# Fitting a minibinder to a helical surface of a MerR-family regulator

A long stretch of exposed helix poses a mixed chemical problem. On this target, a MerR-family transcriptional regulator from Cyanophyceae, greasy residues such as methionine, isoleucine and leucine sit beside charged ones. A binder has to cover the former while leaving the latter a partner or access to water.

Target sequence: MISNLSLSSVVWSEAGDRLYSFEQVAYLTQTSVLLLERFARLGLIEPVGIMLRRQDMFRVVQIQRLHRDLNLNWVGAAMVLDMVTEIDQLKAQLRAYRAELQIRN

Starting binder, 94 residues: SRAERFLARFREQAEGADPKLVDAIVRAYREARRDLRSGDPEVRASAKERKIIVFGMMIPTILMVAGQPETARAVARAIFEPLGVYERLKPHFS

The predicted pose of the binder on its target:
């Protein structure tokens, strides 16, 4: 009953984020609550009270994929994820800025 | 802060490298991060370019020296493969 409620029910934060329990995330990402608690202690995810945001669930999946595919430890996988994500964002922002300058000139 | 947690992880992964070089990279990271908050859009654009260099070249290079080649290769591939230049750089990260 509780696991069914946890999987089908979502909670919203005050900021409007969809929230999931650690059990829900562990089930959906095929990990364990213990591993998720370790991720939280390592600062790889950022709980909201006893819950997790959807972005942290995606982050768990991406970290697991990098860990598995590239033989990285958890911290290395998180570093790669963060660096690549930000580089892509910075490149897109620079492309937009330079296009804006060309239009104004 | 998230930036300081990233830098702490970087220092941990870079323990095998010359600490003076690691400190220089950390300073470059912090300077770029500071300049991202500038009101001048040209300063912000320069800061973005410098942060790409820190992440794409400086950190991966130091991680290779520090014995973290898988992390370095993963970042280098993600940056340079779409540009068609990764094959020329791949031996550097092997």
């Amino acid at each position: 009953m509780i696991s069914n409620l946890s999987l089908s029910s979502v909670v919203w934060s005050e900021a409007g984020d969809r929230l999931y329990s650690f059990e829900q995330v562990a089930y959906l990402t095929q990990t364990s609550v213990l591993l998720l608690e370790r991720f939280a202690r390592l600062g790889l995810i950022e709980p909201v009270g006893i819950m997790l945001r959807r972005q942290d669930m995606f982050r768990v999946v991406q970290i697991q994929r990098l860990h598995r595919d590239l033989n990285l430890n958890w911290v290395g996988a998180a570093m790669v994820l963060d660096m690549v994500t930000e580089i892509d964002q910075l490149k897109a922002q620079l492309r937009a800025y330079r296009a804006e300058l060309q239009i104004r000139n | 802060s998230r930036a300081e947690r990233f830098l702490a992880r970087f220092r941990e992964q870079a323990e095998g490298a010359d600490p003076k070089l690691v400190d220089a990279i950390v300073r470059a990271y912090r300077e770029a991060r500071r300049d991202l908050r500038s009101g001048d859009p040209e300063v912000r654009a320069s800061a973005k370019e410098r942060k790409i260099i820190v992440f794409g070249m400086m950190i991966p290079t130091i991680l290779m020296v520090a014995g973290q080649p898988e992390t370095a290769r993963a970042v280098a591939r993600a940056i340079f493969e779409p540009l068609g230049v990764y094959e020329r750089l791949k031996p550097h990260f092997s």

All structures and binding outcomes here come from prediction, and none from measurement. Each step applies one or more swaps to the current lead, the best design so far, beginning with the starting binder. Swaps are discarded unless the variant takes over as lead.

## Step 1: R2L

R2, in the binder's first helix, lies near a like charge, target R59. If you make R2L in this binder, predicted binding to the target goes down sharply. The model can no longer place the binder reliably. Removing a repulsion might be expected to help, so the contacts do not explain this loss.

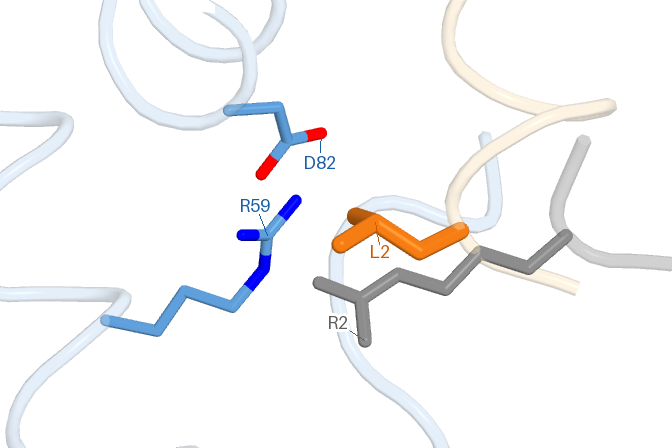
R2L overlaid on the earlier pose near R59 and D82, with the old side chain gray, the new one orange and target residues blue. The close-ups each come from a single predicted structure, whose polar contacts are dashed; the discussion ignores those that don't recur across predictions.

## Step 2: I52V/T71V

Binder I52, in helix 3, rests against target L90 and K91, while T71, in helix 4, grazes target L72, G76 and V80. Predicted binding after I52V/T71V is greatly reduced, and no dependable pose emerges. Valine may be too short at 52, but T71V also removes a hydroxyl, and either swap could be responsible.

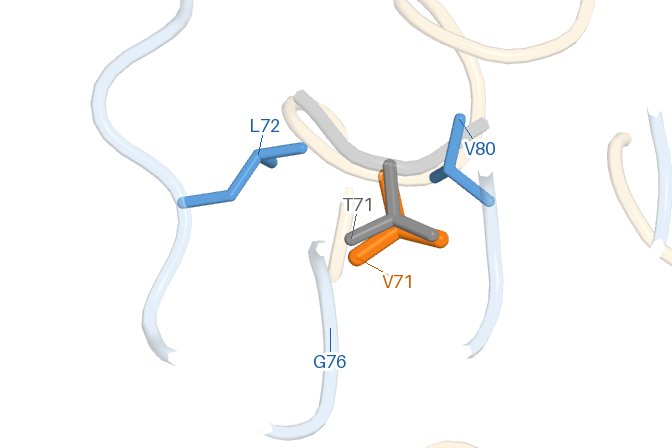
T71V beside target L72, G76 and V80.

## Step 3: I52N/I59K

I52 covers target L90 and K91, and I59, further along helix 3, touches target M83. I52N/I59K makes predicted binding much weaker, leaving the binder's position uncertain. Both swaps put polar groups where hydrocarbon was, which may be costly, though their effects cannot be separated here.

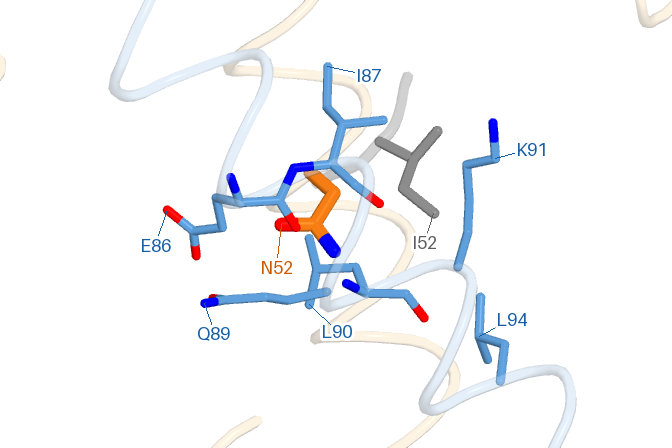
I52N overlaid on the earlier pose, among target E86, I87, Q89, L90, K91 and L94.

## Step 4: I79T

Binder I79, in helix 4, packs against target I87. With I79T, computed binding goes down steeply, and the complex has no reliable arrangement. Threonine keeps the branching but is smaller and polar, so it probably fits this hydrophobic contact poorly.

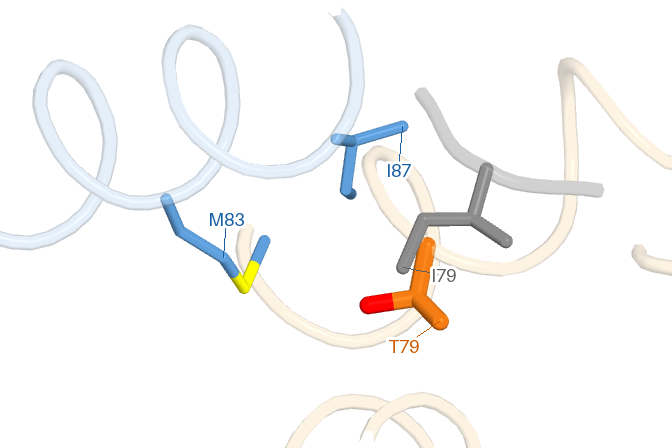
I79T with target M83 and I87.

## Step 5: R5M

R5, in binder helix 1, forms a salt bridge with target E46. Predicted binding after R5M is roughly unchanged, and the starting design stays the lead. M5 lies against target G43, and binder R9 gains contact with target L44. Either the salt bridge is worth little, as is common for exposed ion pairs, or the new packing offsets its loss.

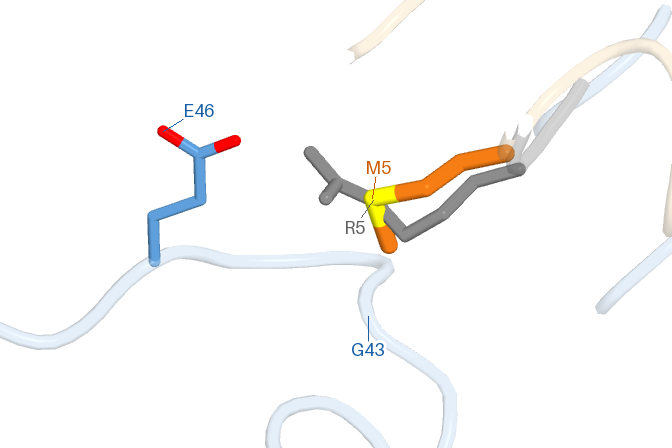
R5M near target G43 and E46.

## Step 6: K48F/I59K

In helix 3, K48 lies across target L90, Q93 and L94 and hydrogen-bonds to Q93, while I59 contacts target M83. K48F/I59K makes predicted binding stronger, and this variant becomes the current lead.

F48 covers the same residues without the hydrogen bond, K59 meets target V80, and the pose shifts. Binder Q13 now reaches target G76, P41 reaches L101, and R44 hydrogen-bonds to Y97. The R5 salt bridge goes, and binder R9 loses both its bond to the target G43 backbone and its closeness to target R59. An aromatic ring plausibly suits the leucines, but the gain belongs to the pair of swaps.

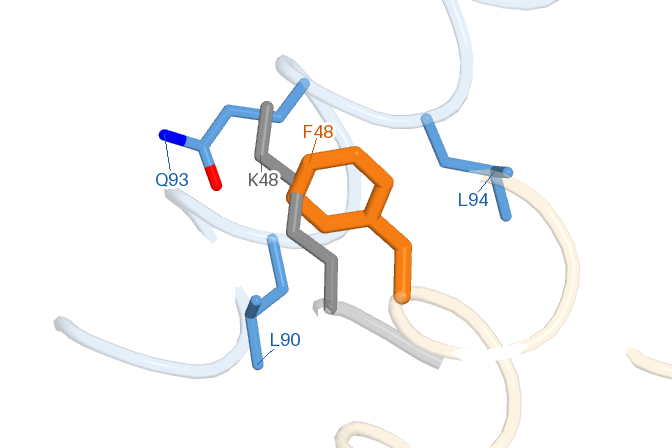
K48F against target L90, Q93 and L94.

## Step 7: Q13S/A45Y

Q13, in binder helix 1, hydrogen-bonds to target N73 and touches G76; A45, in helix 3, sits against target Y97. If you make Q13S/A45Y, predicted binding goes down a long way.

S13 only brushes N73, V75, G76 and M79, while Y45 still meets Y97. Binder F10 gains packing with target M79, but F6 loses M83, and P41 loses Y97 and L101. Serine may be too short for the hydrogen bond, or tyrosine may push its end of the interface apart.

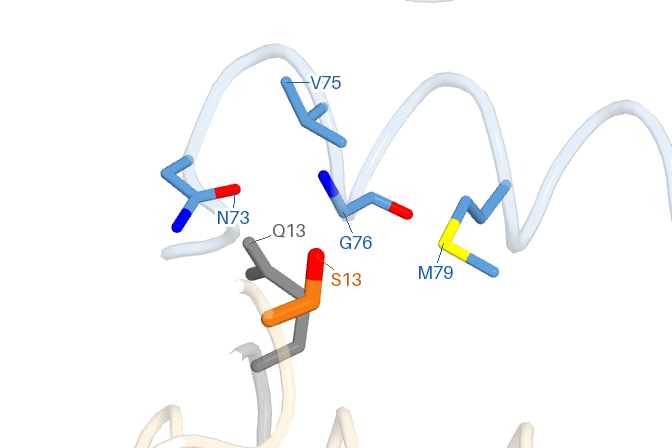
Q13S near target N73, V75, G76 and M79.

## Step 8: K59I

Binder K59 packs against target V80, and K59I restores the original residue. Modelled binding after this swap is heavily reduced, with no trustworthy pose. This variant is simply the starting binder plus K48F, so phenylalanine alone does not account for step 6. In this setting it appears to need K59, for reasons the contacts leave open.

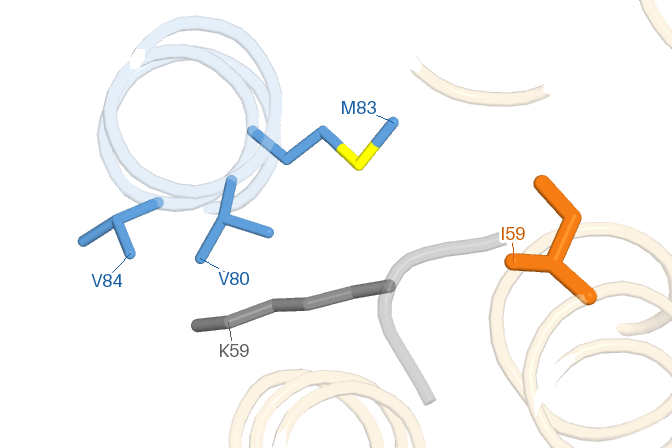
K59I overlaid on the earlier pose, with target V80, M83 and V84.

## Step 9: M58A

M58, in binder helix 3, contacts target M83. M58A makes predicted binding much weaker. Alanine still touches M83, but binder P41 and A45 lose target Y97, and I62 lose target V80. Such scattered losses suggest that methionine's bulk helps set how the whole helix lies.

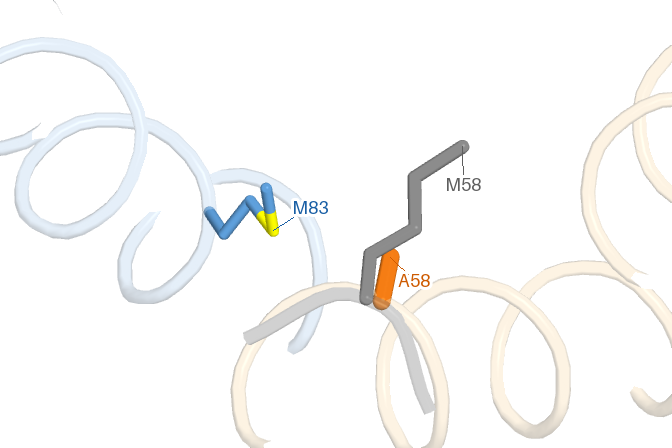
M58A beside target M83.

## Step 10: I52R

Binder I52 rests on target L90 and K91. Make I52R, and computed binding goes down sharply, with the binder's placement unresolved. Arginine brings a positive charge next to K91 and takes a compact hydrophobic partner from L90. Together with the valine and asparagine variants, this suggests a need for isoleucine's size and greasiness, although only this step tests the position alone.

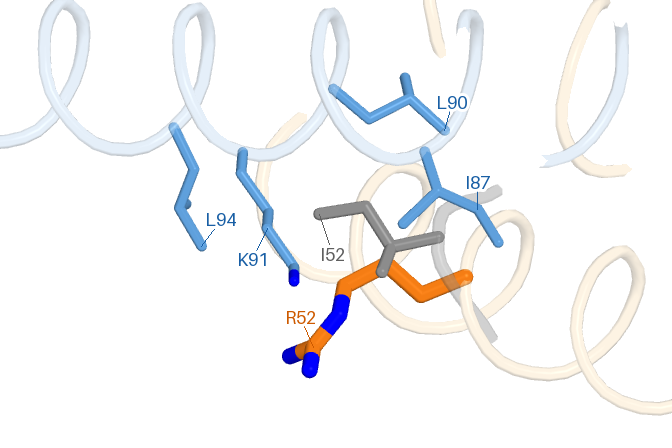
I52R among target I87, L90, K91 and L94.

## Step 11: F10V/K51Y

F10, in binder helix 1, makes only glancing contact with target M79. K51, in helix 3, forms a salt bridge with target E86 and leans on L90. Predicted binding after F10V/K51Y is far lower, and the model finds no convincing pose. Tyrosine cannot supply the charge that pairs with E86, but shrinking F10 might also disturb the binder's own packing.

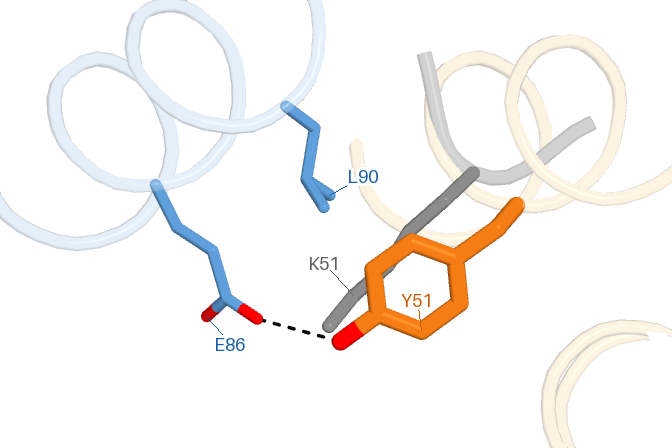
K51Y with target E86 and L90.

## Step 12: I79Y

Binder I79 meets target I87. I79Y makes predicted binding much weaker. Tyrosine keeps that contact, but binder I62 comes away from target V80. Since the smaller threonine also fares badly, the position seems to call for a medium-sized, nonpolar side chain.

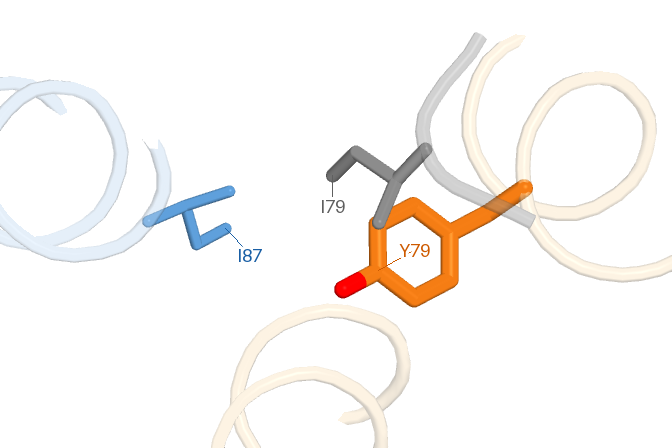
I79Y next to target I87.

## Step 13: Q13L/E42I

Binder Q13 hydrogen-bonds to target N73 and touches G76, whereas E42, in helix 3, has no consistent target partner. With Q13L/E42I, predicted binding goes down steeply and the pose becomes unreliable. Leucine cannot reproduce the amide's hydrogen bond, a plausible cause, though losing the charge at 42 may matter too.

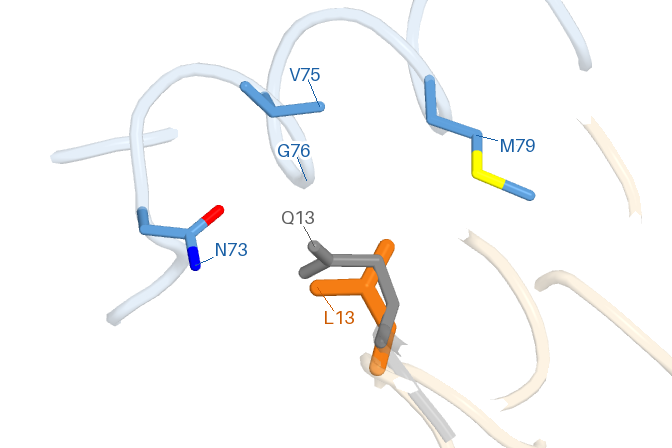
Q13L among target N73, V75, G76 and M79.

## Step 14: F10G/F48W

Binder F10 skims target M79, and F48 covers target L90, Q93 and L94. Computed binding after F10G/F48W is greatly reduced, and no clear docking arrangement remains. Glycine tends to destabilize helices, and tryptophan may be too large for this patch. Both variants that shrink F10 do poorly, but each carries another swap.

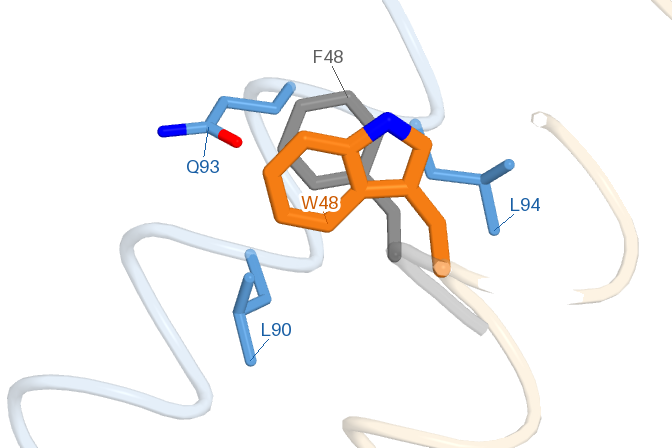
F48W with target L90, Q93 and L94.

## Step 15: R9K

R9, in binder helix 1, hydrogen-bonds to the backbone of target L42 and lies along V75 and M79. R9K makes predicted binding weaker, though less drastically than the preceding swaps. Lysine retains only the M79 contact. The charge is unchanged, so arginine's reach and its flat, hydrogen-bonding guanidinium group are probably what count.

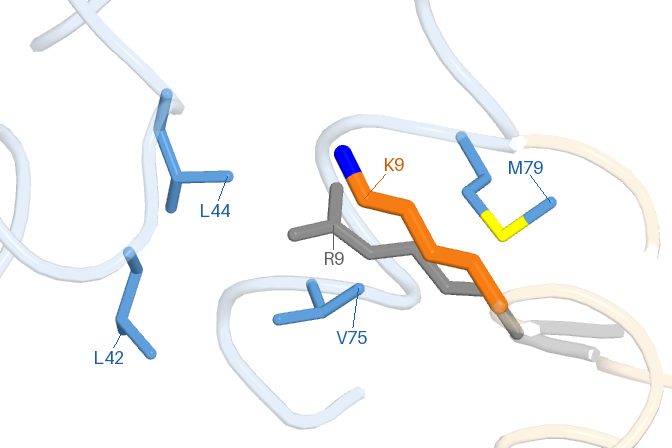
R9K near target L42, L44, V75 and M79.

## Step 16: Q13L/M57L

Binder Q13 engages target N73 and G76, while M57, in helix 3, makes no regular contact with the target. If you make Q13L/M57L, predicted binding goes down severely, and the binder cannot be placed with confidence. Every replacement of Q13 has accompanied a large loss. That points toward its bond to N73, without proving the case, since Q13 never changes alone.

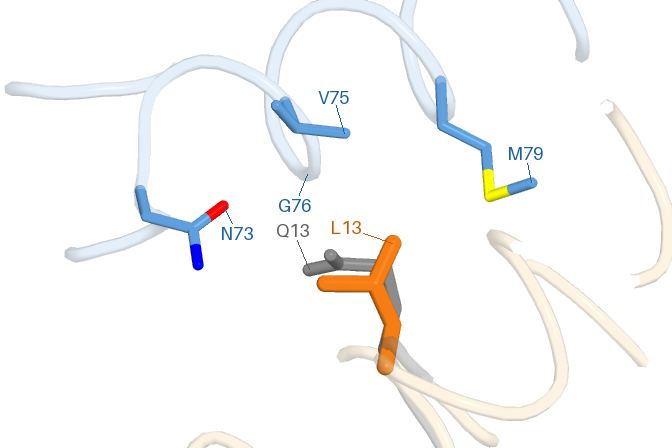
Q13L beside target N73, V75, G76 and M79.

## Step 17: F55L

F55, in the middle of binder helix 3, spans target M83, E86, I87 and L90. Predicted binding after F55L is improved, and this variant, now K48F/F55L/I59K, becomes the current lead.

L55 keeps E86 and I87. Binder I62 gains target M83, while R44 gives up its hydrogen bond to target Y97. Leucine touches less of the target itself, but its smaller size may let the neighboring helix turns settle more comfortably.

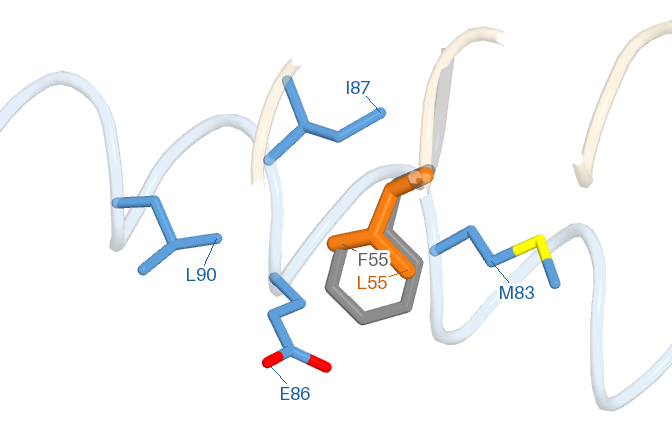
F55L against target M83, E86, I87 and L90.

## Step 18: F6M/R9M

In binder helix 1, F6 covers target M79 and M83, and R9 bonds to the target L42 backbone while contacting V75 and M79. F6M/R9M makes predicted binding much weaker, with no well-defined pose. Methionine cannot donate arginine's hydrogen bond, which fits the R9K result, but losing the ring at 6 could contribute as well.

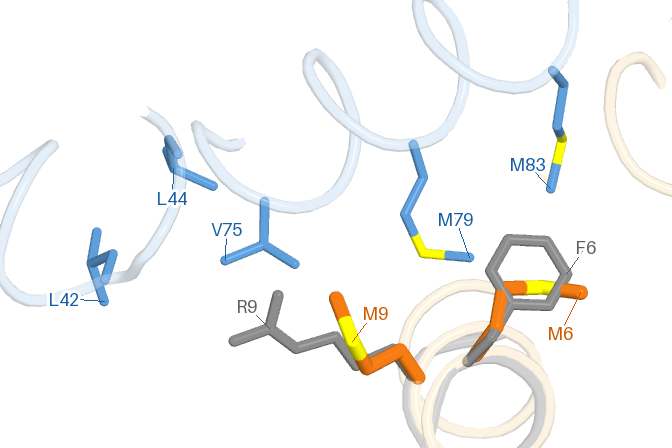
F6M and R9M with target L42, L44, V75, M79 and M83.

## Step 19: K59I

In the current lead, binder K59 lies against target V80, M83 and V84. If you make K59I in this binder, predicted binding goes up, and the variant takes over as lead.

I59 contacts the same residues, binder L55 gains target M83, and I62 loses it. Isoleucine matches this nonpolar patch better than a charged lysine would, yet the same swap costs heavily in step 8. The two variants differ only at 55, so the smaller leucine perhaps permits a fit that phenylalanine obstructs when F48 is present.

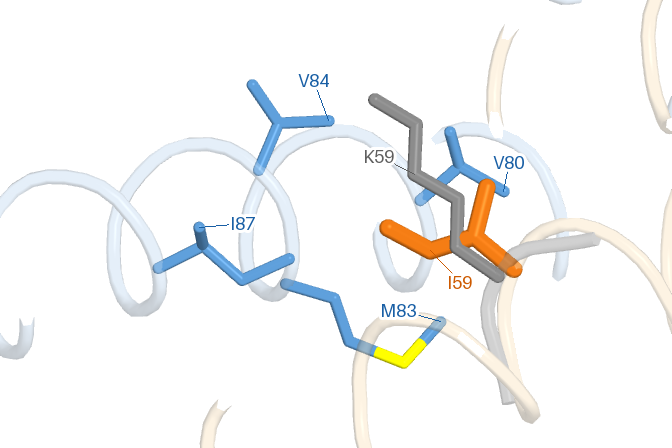
K59I with target V80, M83, V84 and I87.

## The resulting design

The best design overall is the starting binder with K48F/F55L, position 59 having returned to isoleucine. Its interface is confidently modelled, and its predicted binding is far better than at the start.

Final sequence: SRAERFLARFREQAEGADPKLVDAIVRAYREARRDLRSGDPEVRASAFERKIIVLGMMIPTILMVAGQPETARAVARAIFEPLGVYERLKPHFS

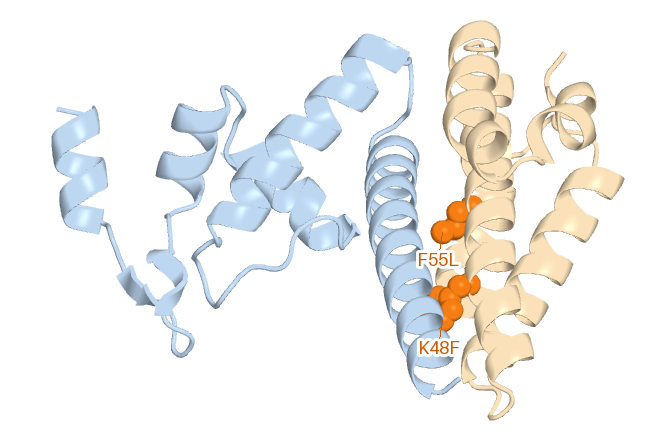
The final complex, with the target pale blue, the binder pale orange and the side chains that differ from the start as orange spheres.

## What this target wants from a binder

The predictions favor a well-fitted hydrophobic stripe along binder helix 3. F48 covers target L90, L94 and Y97; I52 meets L90 and K91; L55 meets M83, E86 and I87; and I59 covers V80, M83 and V84. M58 adds bulk against M83, and I79, from helix 4, supplies a medium-sized aliphatic partner for I87. Positions 48, 55 and 59 are best chosen together, since isoleucine at 59 is favored alongside F48 only once 55 is leucine.

Around this stripe, the predictions favor specific polar partners, most clearly arginine at 9 for the target L42 backbone. Glutamine at 13 for N73 and lysine at 51 for E86 look worth keeping, as do the rings of F6 and F10, although that evidence comes from paired swaps. Binder E49 pairs with target R98, and L63, A66 and Q68 engage the target's L70–L72 stretch, but these positions are untested. Position 5 tolerates methionine in the starting binder.

The predictions disfavor arginine at 52, alanine at 58, threonine or tyrosine at 79, lysine at 9 and, for unclear reasons, leucine at 2. Above all, they favor matching each side chain to its space and its neighbors over simply adding bulk or hydrophobicity.